Nanobody variants against a bacterial response regulatory domain-containing protein

Target sequence: MAGKRVLIIDDDPDLVEAVSMLLETEGMEPLAAYGGIEGLEKARQESPDLIVLDVMMEDKDGFAVAKEVSKDQALRDIPVIMLTAVADHAMDSSYAPHSAIKSLEVDEWFDKPVDPAALVKRIKELVG

Starting nanobody, numbered sequentially along the chain: EVQLVESGGGLVQPGGSLRLSCAASGFPFSRYNMSWVRQAPGKGLEWIGRIFRNGRAEYNPSLKSLVTISRDNSKNTLYLQMNSLRAEDTATYYCARTSAYFDGDLGGFHYHFAYWGQGTTVTVSS

Backbone model:
Amino acid sequence: MAGKRVLIIDDDPDLVEAVSMLLETEGMEPLAAYGGIEGLEKARQESPDLIVLDVMMEDKDGFAVAKEVSKDQALRDIPVIMLTAVADHAMDSSYAPHSAIKSLEVDEWFDKPVDPAALVKRIKELVG
Amino acid sequence: EVQLVESGGGLVQPGGSLRLSCAASGFPFSRYNMSWVRQAPGKGLEWIGRIFRNGRAEYNPSLKSLVTISRDNSKNTLYLQMNSLRAEDTATYYCARTSAYFDGDLGGFHYHFAYWGQGTTVTVSS
Repeated sequence: MAGKRVLIIDDDPDLVEAVSMLLETEGMEPLAAYGGIEGLEKARQESPDLIVLDVMMEDKDGFAVAKEVSKDQALRDIPVIMLTAVADHAMDSSYAPHSAIKSLEVDEWFDKPVDPAALVKRIKELVG
Repeated sequence: EVQLVESGGGLVQPGGSLRLSCAASGFPFSRYNMSWVRQAPGKGLEWIGRIFRNGRAEYNPSLKSLVTISRDNSKNTLYLQMNSLRAEDTATYYCARTSAYFDGDLGGFHYHFAYWGQGTTVTVSS
């Protein structure tokens, strides 16, 4: 885990800061992106060891980002942890995701509000 | 194609120990978390534990003192060490590849065991 680089893609800067601080205390290098488009660019540029990915972002939602990561030969082996709000699960049946995502396979997920310590513990278990 | 093949089951006396193996093929084993589950006769599935890519494991709290999960990524093999076996540990034991899965119809994430072995039977009897 020392020297591992973790990309956090979330438009909530307080969450990014809290998780980043804990990652640093564990000897990991946090990388931050505050939107889905920026997140994909940074994943390609930085080749992180793990991606933490928020679902609800204005420019490109987390489902769309995760799908692109899974298709990209350079990125598809990077573990992904999704962060979801309870409302993301409980959207009424009339809501269709913009990306038309019907199913998605990732490594782990957390419901918000997320406990940063619990998230960092799981990051350590996945980043190897 | 993904294949998981369990072995090492058999008859064992109460108090005995047994190590089960799961040979994996058809996927990059080292990149996946793996689980052991069991099913006693006439019962539902019981999760034993999960091992992460880095070799750390987490366990069903009720079984934690009795089992150890390990993996050898160079041999694509998952192991379950069981100690101090009891009659209630009689079951078919399965290994499975584990992931988090979003299902739009269910509206959420859940753990998914898409690929299972056919199982190996352990009988604990005098």

All structures and binding effects here are computed predictions, so experiments might show something different.

1. What does F109Y, which adds a hydroxyl in the binder's CDR3, do to the starting baseline? Prediction: The variant ranks far worse. Phe109 lies against the target's Phe63, Met82, Thr84, Val106 and Trp109, whereas the tyrosine variant cannot be placed reliably. This largely nonpolar patch probably offers the hydroxyl neither room nor a hydrogen-bond partner, and phenylalanine stays.

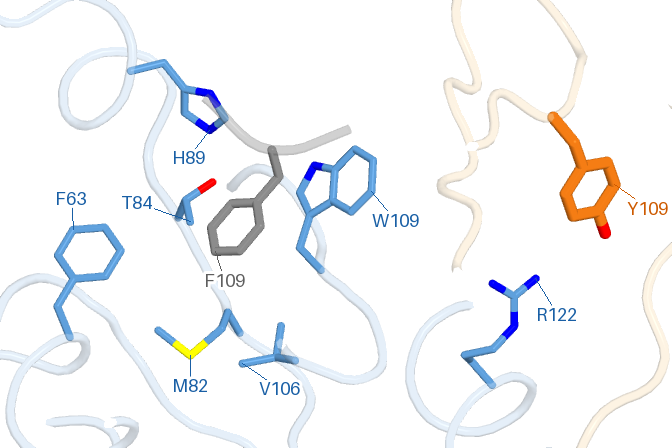
F109Y overlaid near target Phe63, Met82 and Trp109, with the old side chain gray, the new one orange and target residues blue. Dashes in these pictures mark polar contacts in a single prediction; the text follows the consensus of the predictions, so the two can differ.

2. Can arginine stand in for a CDR2 ring, as in F52R? Prediction: The replacement is strongly disfavored by the calculation. Binder Phe52 rests on target Arg122, Glu125 and Leu126, and with arginine no dependable complex emerges. Although arginine could pair with Glu125, losing the ring and bringing a positive charge near Arg122 may cost more.

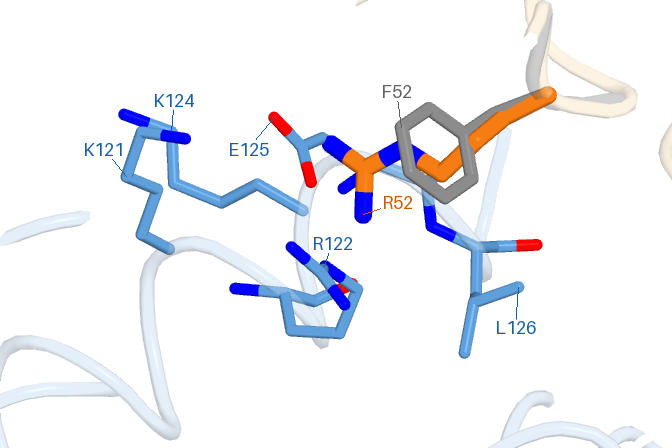
F52R overlaid near target Arg122, Glu125 and Leu126.

3. How does Y101L, from an aromatic to an aliphatic side chain in CDR3, fare? Prediction: It ranks better and becomes the baseline. Binder Tyr101 packs against target Ser103, while leucine only brushes Ser103, Leu104 and Glu105. These light contacts do not explain the gain, though leucine may sit more easily beside this target strand.

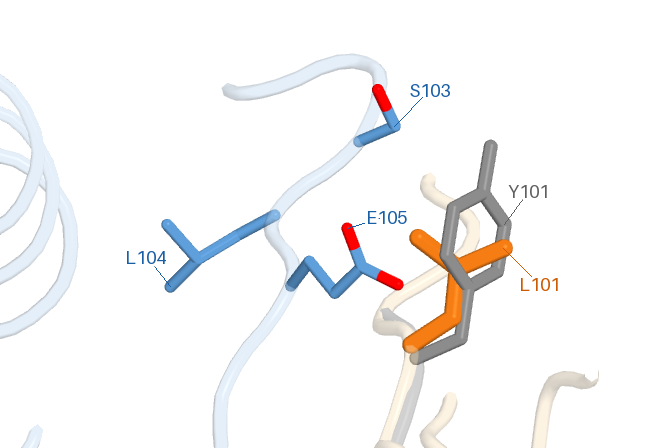
Y101L beside target Ser103, Leu104 and Glu105.

4. What happens when F102S puts a small polar residue at the next CDR3 position? Prediction: The effect is strongly negative. Binder Phe102 touches target Phe63 and shares a backbone hydrogen bond with target Leu104, but the serine variant has no trustworthy placement. Serine has the same backbone groups, so the missing ring is the likely cause.

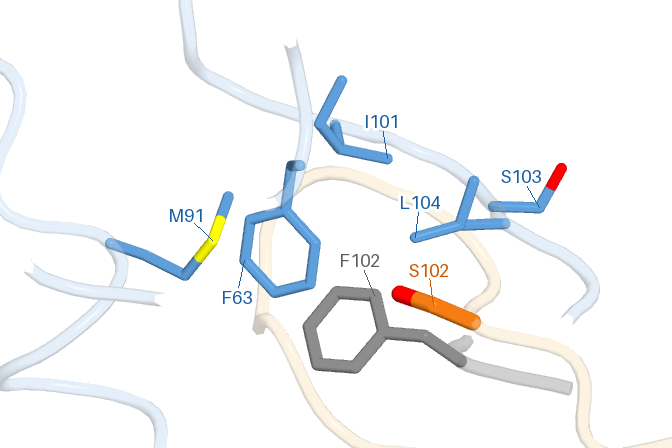
F102S overlaid near target Phe63 and Leu104.

5. Does Y111T, which keeps a hydroxyl on a shorter CDR3 side chain, make a difference? Prediction: It is harmless but no better, so the baseline keeps tyrosine. Binder Tyr111 hydrogen-bonds to target Glu108 and lies against both it and Trp109, while threonine merely grazes Trp109. The ring and its hydrogen bond appear dispensable.

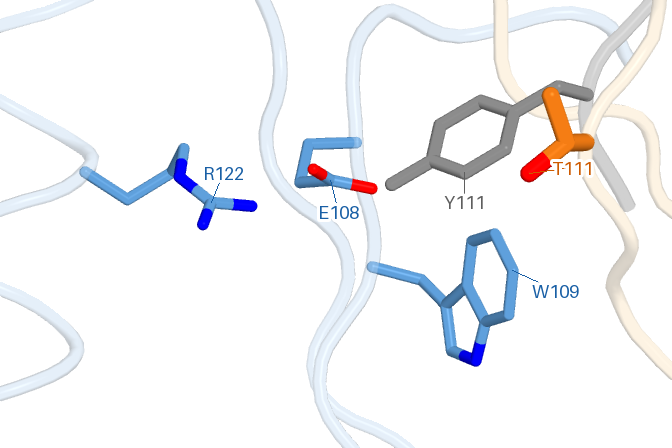
Y111T with target Glu108, Trp109 and Arg122.

6. What comes of enlarging a nonpolar CDR3 side chain with A100L? Prediction: This variant ranks far below the baseline. Binder Ala100 forms a backbone hydrogen bond with target Val106 and nestles against Val106, Glu108 and Trp109. With leucine the binding arrangement becomes uncertain, plausibly because the extra bulk pushes the paired backbones apart.

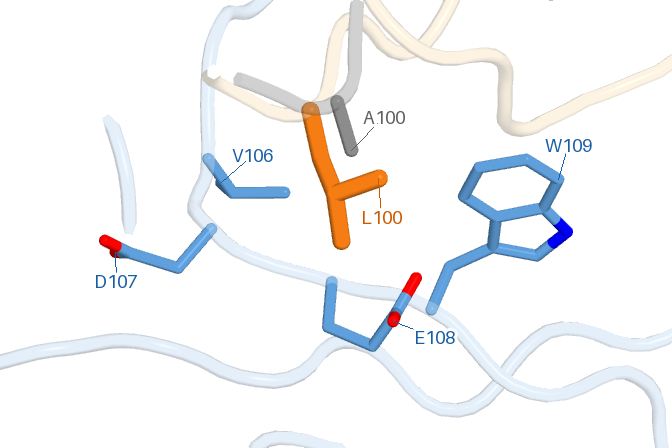
A100L overlaid near target Val106, Glu108 and Trp109.

7. Can the long side chain introduced by F102K take over from the binder's ring? Prediction: The calculation strongly disfavors it. No reliable complex remains to show Phe102's contact with target Phe63 or its backbone bond to target Leu104. Taken with serine, this suggests that length cannot substitute for a flat, uncharged surface.

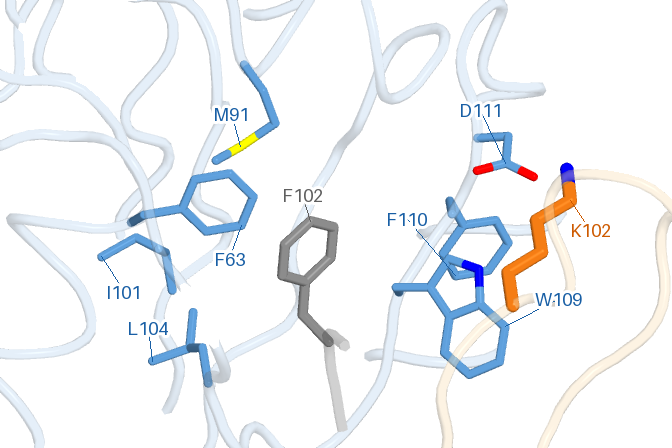
F102K overlaid near target Phe63, Ile101 and Leu104.

8. How does the CDR1 replacement Y32H compare with the baseline? Prediction: It ranks about the same and is not carried forward. Neither tyrosine nor histidine keeps a consistent contact with the target, which may explain the tolerance. Elsewhere, binder Asn54 gains a backbone hydrogen bond with target Glu125, without evident benefit.

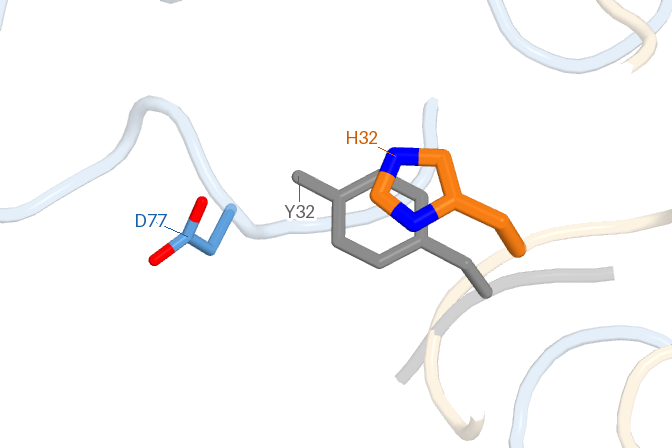
Y32H with target Asp77.

9. What if G104D gives a CDR3 glycine an acidic side chain? Prediction: The effect is neutral, and glycine stays. Both binder residues form a backbone hydrogen bond with target Lys102. Aspartate also leans against that lysine, though without a salt bridge, and binder Glu58 is no longer close to the like-charged target Glu125. The shared backbone bond may matter more than either change.

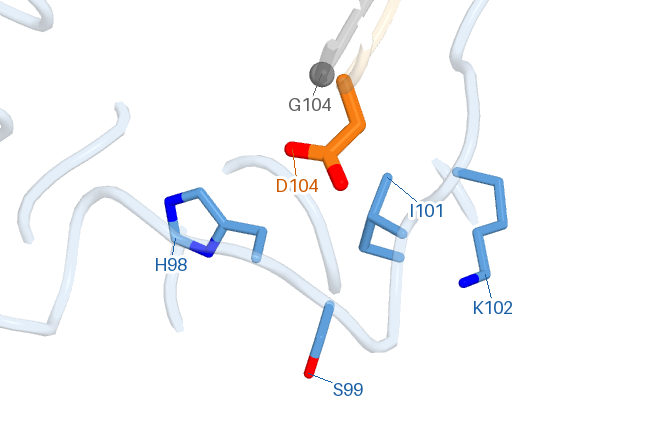
G104D beside target Ile101 and Lys102.

10. What does removing the binder's methyl group with A100G do? Prediction: It is very harmful. Alanine fits against target Val106, Glu108 and Trp109, while the glycine variant finds no convincing position. Glycine probably gives up that packing and loosens the backbone that bonds to Val106. Since leucine also fares badly, the site seems closely matched to alanine's size.

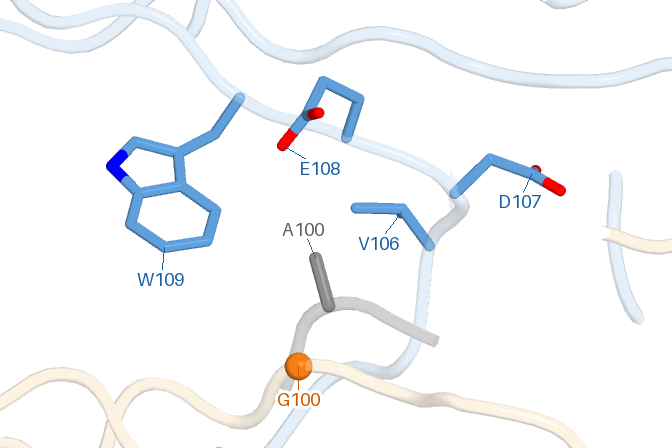
A100G overlaid near target Val106, Glu108 and Trp109.

11. And what does glycine do in CDR2, with N54G? Prediction: The replacement is helpful and joins Leu101 in the baseline. Binder Asn54 hydrogen-bonds to the backbone of target Lys124 and touches Gly128, whereas glycine only skims the stretch from Glu125 to Gly128. Binder Glu58 also loses its proximity to target Glu125. Glycine permits unusual backbone angles, which may help the loop turn beside the end of the target helix.

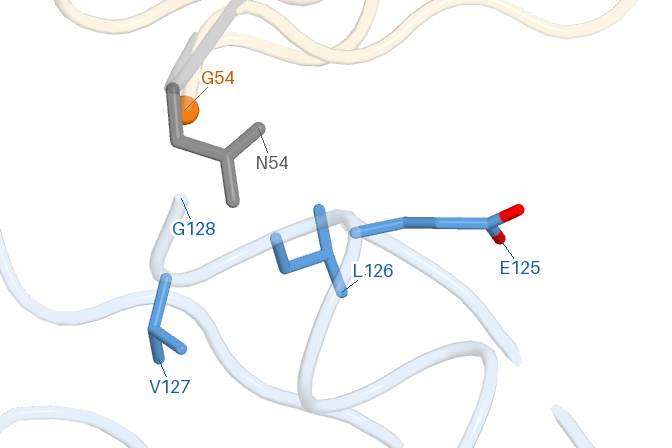
N54G, with the old binder overlaid on the new pose, near target Glu125 through Gly128.

12. What follows when R97L removes a charge at the base of CDR3? Prediction: The variant ranks much worse. Binder Arg97 has no persistent target contact, yet leucine leaves the complex poorly defined. Interface contacts cannot explain this, but arginine may support the loop's shape from within the nanobody.

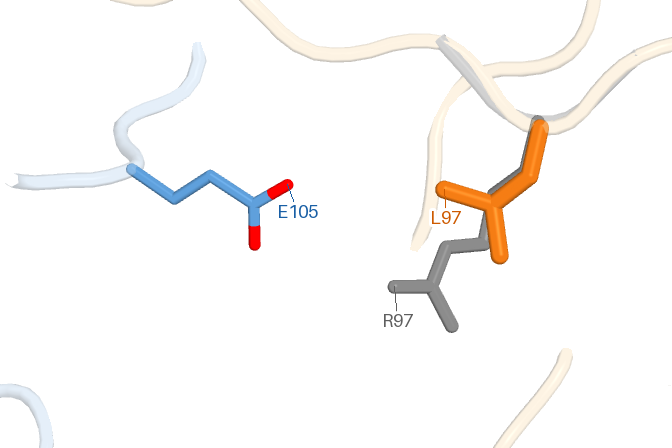
R97L overlaid with target Glu105.

13. How does CDR2 respond to R56P, which trades a flexible, charged residue for a rigid one? Prediction: The effect is positive, and Pro56 enters the baseline. Arginine and proline both rest against target Glu125, so the contacts offer no clear reason. Proline restricts the backbone and may hold the loop in a suitable shape.

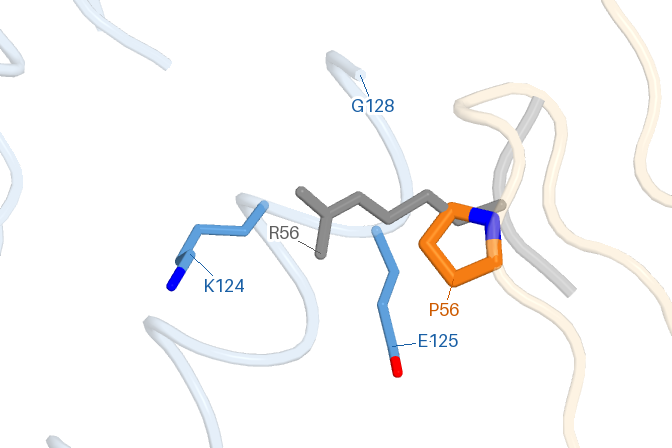
R56P near target Lys124, Glu125 and Gly128.

14. Does making a CDR3 residue more polar with L106H matter? Prediction: The ranking hardly moves, and the baseline is unchanged. Binder Leu106 only just reaches target Ala90, and histidine makes no lasting contact. So slight a touch probably contributes little.

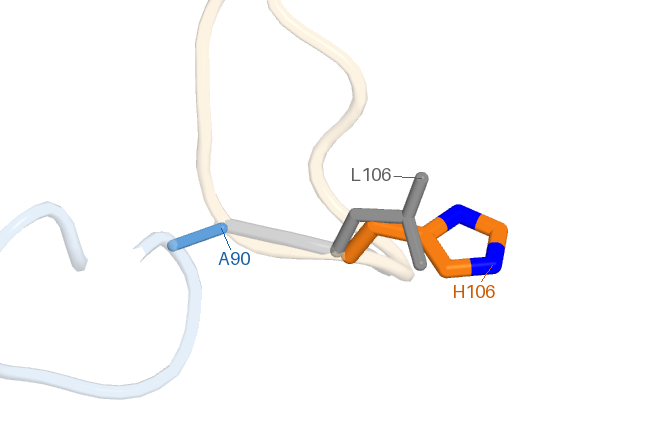
L106H with target Ala90.

15. What is the effect of adding a hydroxyl to the binder's ring with F102Y? Prediction: It is harmless, with no clear gain, so phenylalanine remains. In this baseline Phe102 packs against target Phe63 and Leu104 and bonds to the latter's backbone. Tyrosine preserves all of this and also reaches target Ile101. Set beside serine and lysine, it points to the aromatic ring as the important feature.

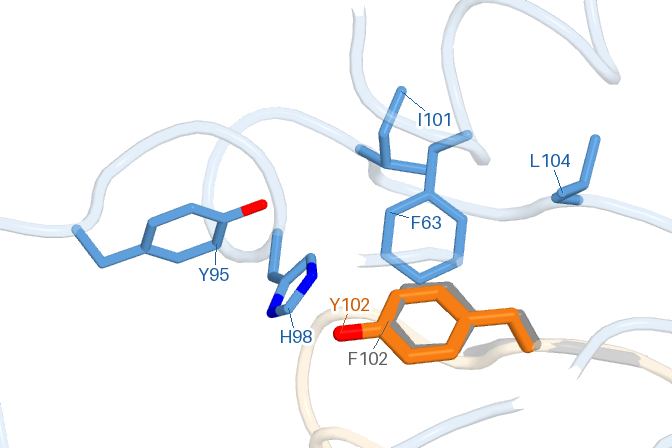
F102Y among target Phe63, Ile101 and Leu104.

16. Where does L106V, a shorter nonpolar option in CDR3, rank? Prediction: It comes out about level and is not adopted. The faint contact between binder Leu106 and target Ala90 disappears with valine. As with histidine, this suggests a position at the margin of the interface.

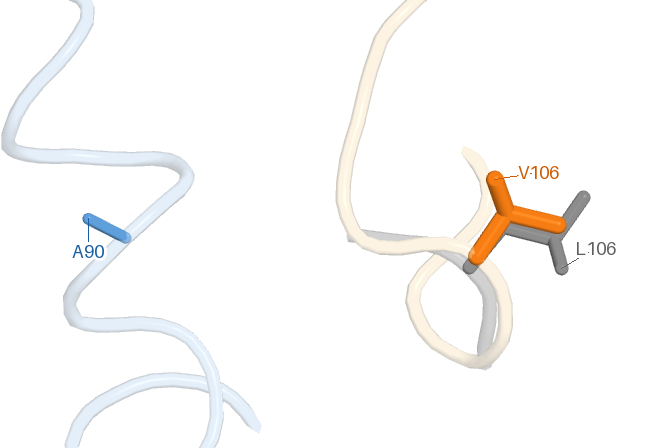
L106V with target Ala90.

17. What does a positive charge do in CDR3 when introduced by Y111K? Prediction: The calculation heavily disfavors this variant. Binder Tyr111 contacts target Glu108 and Trp109, and although lysine might seem a partner for the glutamate, no credible complex results. Because threonine is tolerated, ring loss alone is an unlikely cause. Lysine's charge may be poorly accommodated near Trp109, or near binder Arg50, which already pairs with Glu108.

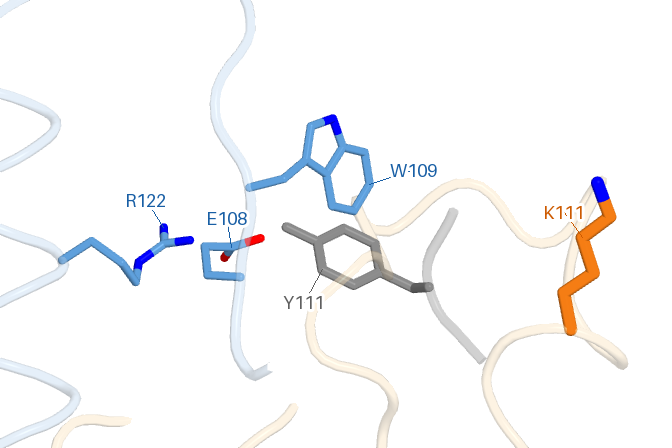
Y111K overlaid near target Glu108, Trp109 and Arg122.

18. How does G54F, which places a ring in the CDR2 loop, fare? Prediction: It ranks far worse, and glycine is retained. In the current baseline, binder Gly54 forms a backbone hydrogen bond with target Glu125. Phenylalanine instead lies against target Val127 and Gly128, and binder Arg53 loses its contact with target Leu126. The bulky ring probably shifts the loop away from its close fit with the helix.

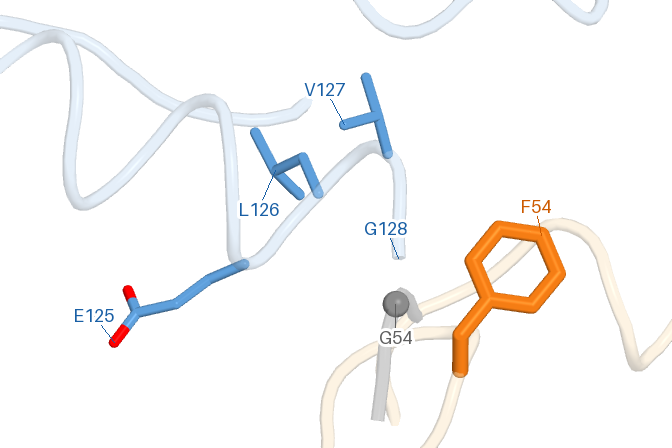
G54F beside target Glu125, Leu126, Val127 and Gly128.

The best design combines Y101L, N54G and R56P. It ranks far better than the start, and its interface is predicted with moderate confidence.

Final sequence: EVQLVESGGGLVQPGGSLRLSCAASGFPFSRYNMSWVRQAPGKGLEWIGRIFRGGPAEYNPSLKSLVTISRDNSKNTLYLQMNSLRAEDTATYYCARTSALFDGDLGGFHYHFAYWGQGTTVTVSS

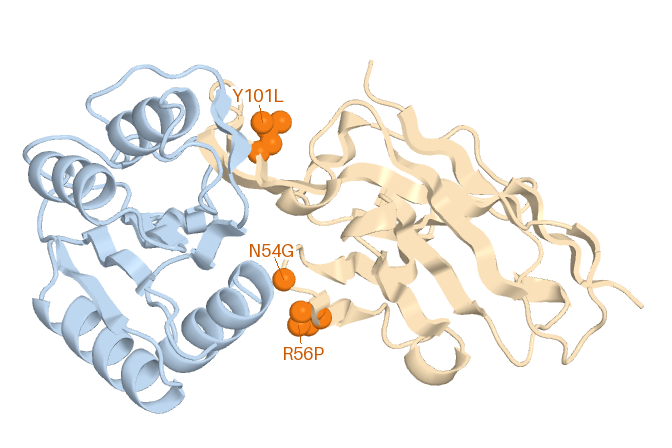
The final complex, with the target pale blue, the binder pale orange and side chains that differ from the start as orange spheres.

Against this target, the predictions favor a CDR3 whose backbone pairs with target Val106, Leu104 and Lys102 through binder positions 100, 102 and 104. They prefer alanine at 100, an aromatic ring at 102 and phenylalanine at 109 for the nonpolar patch around target Phe63 and Trp109, along with binder Leu101 and Arg97. In CDR2 they favor Phe52 against the target helix, glycine at 54 and proline at 56. Modelled salt bridges link binder Arg31, Arg50, Arg53 and Glu58 to target Asp77, Glu108, Asp107 and Arg122, respectively, although no variant tests them.

Binder positions 32, 104 and 106 tolerate the replacements tried, and 111 accepts threonine. The calculations argue against tyrosine at 109, glycine or leucine at 100, losing the ring at 102, arginine at 52, lysine at 111, leucine at 97 and a bulky ring at 54.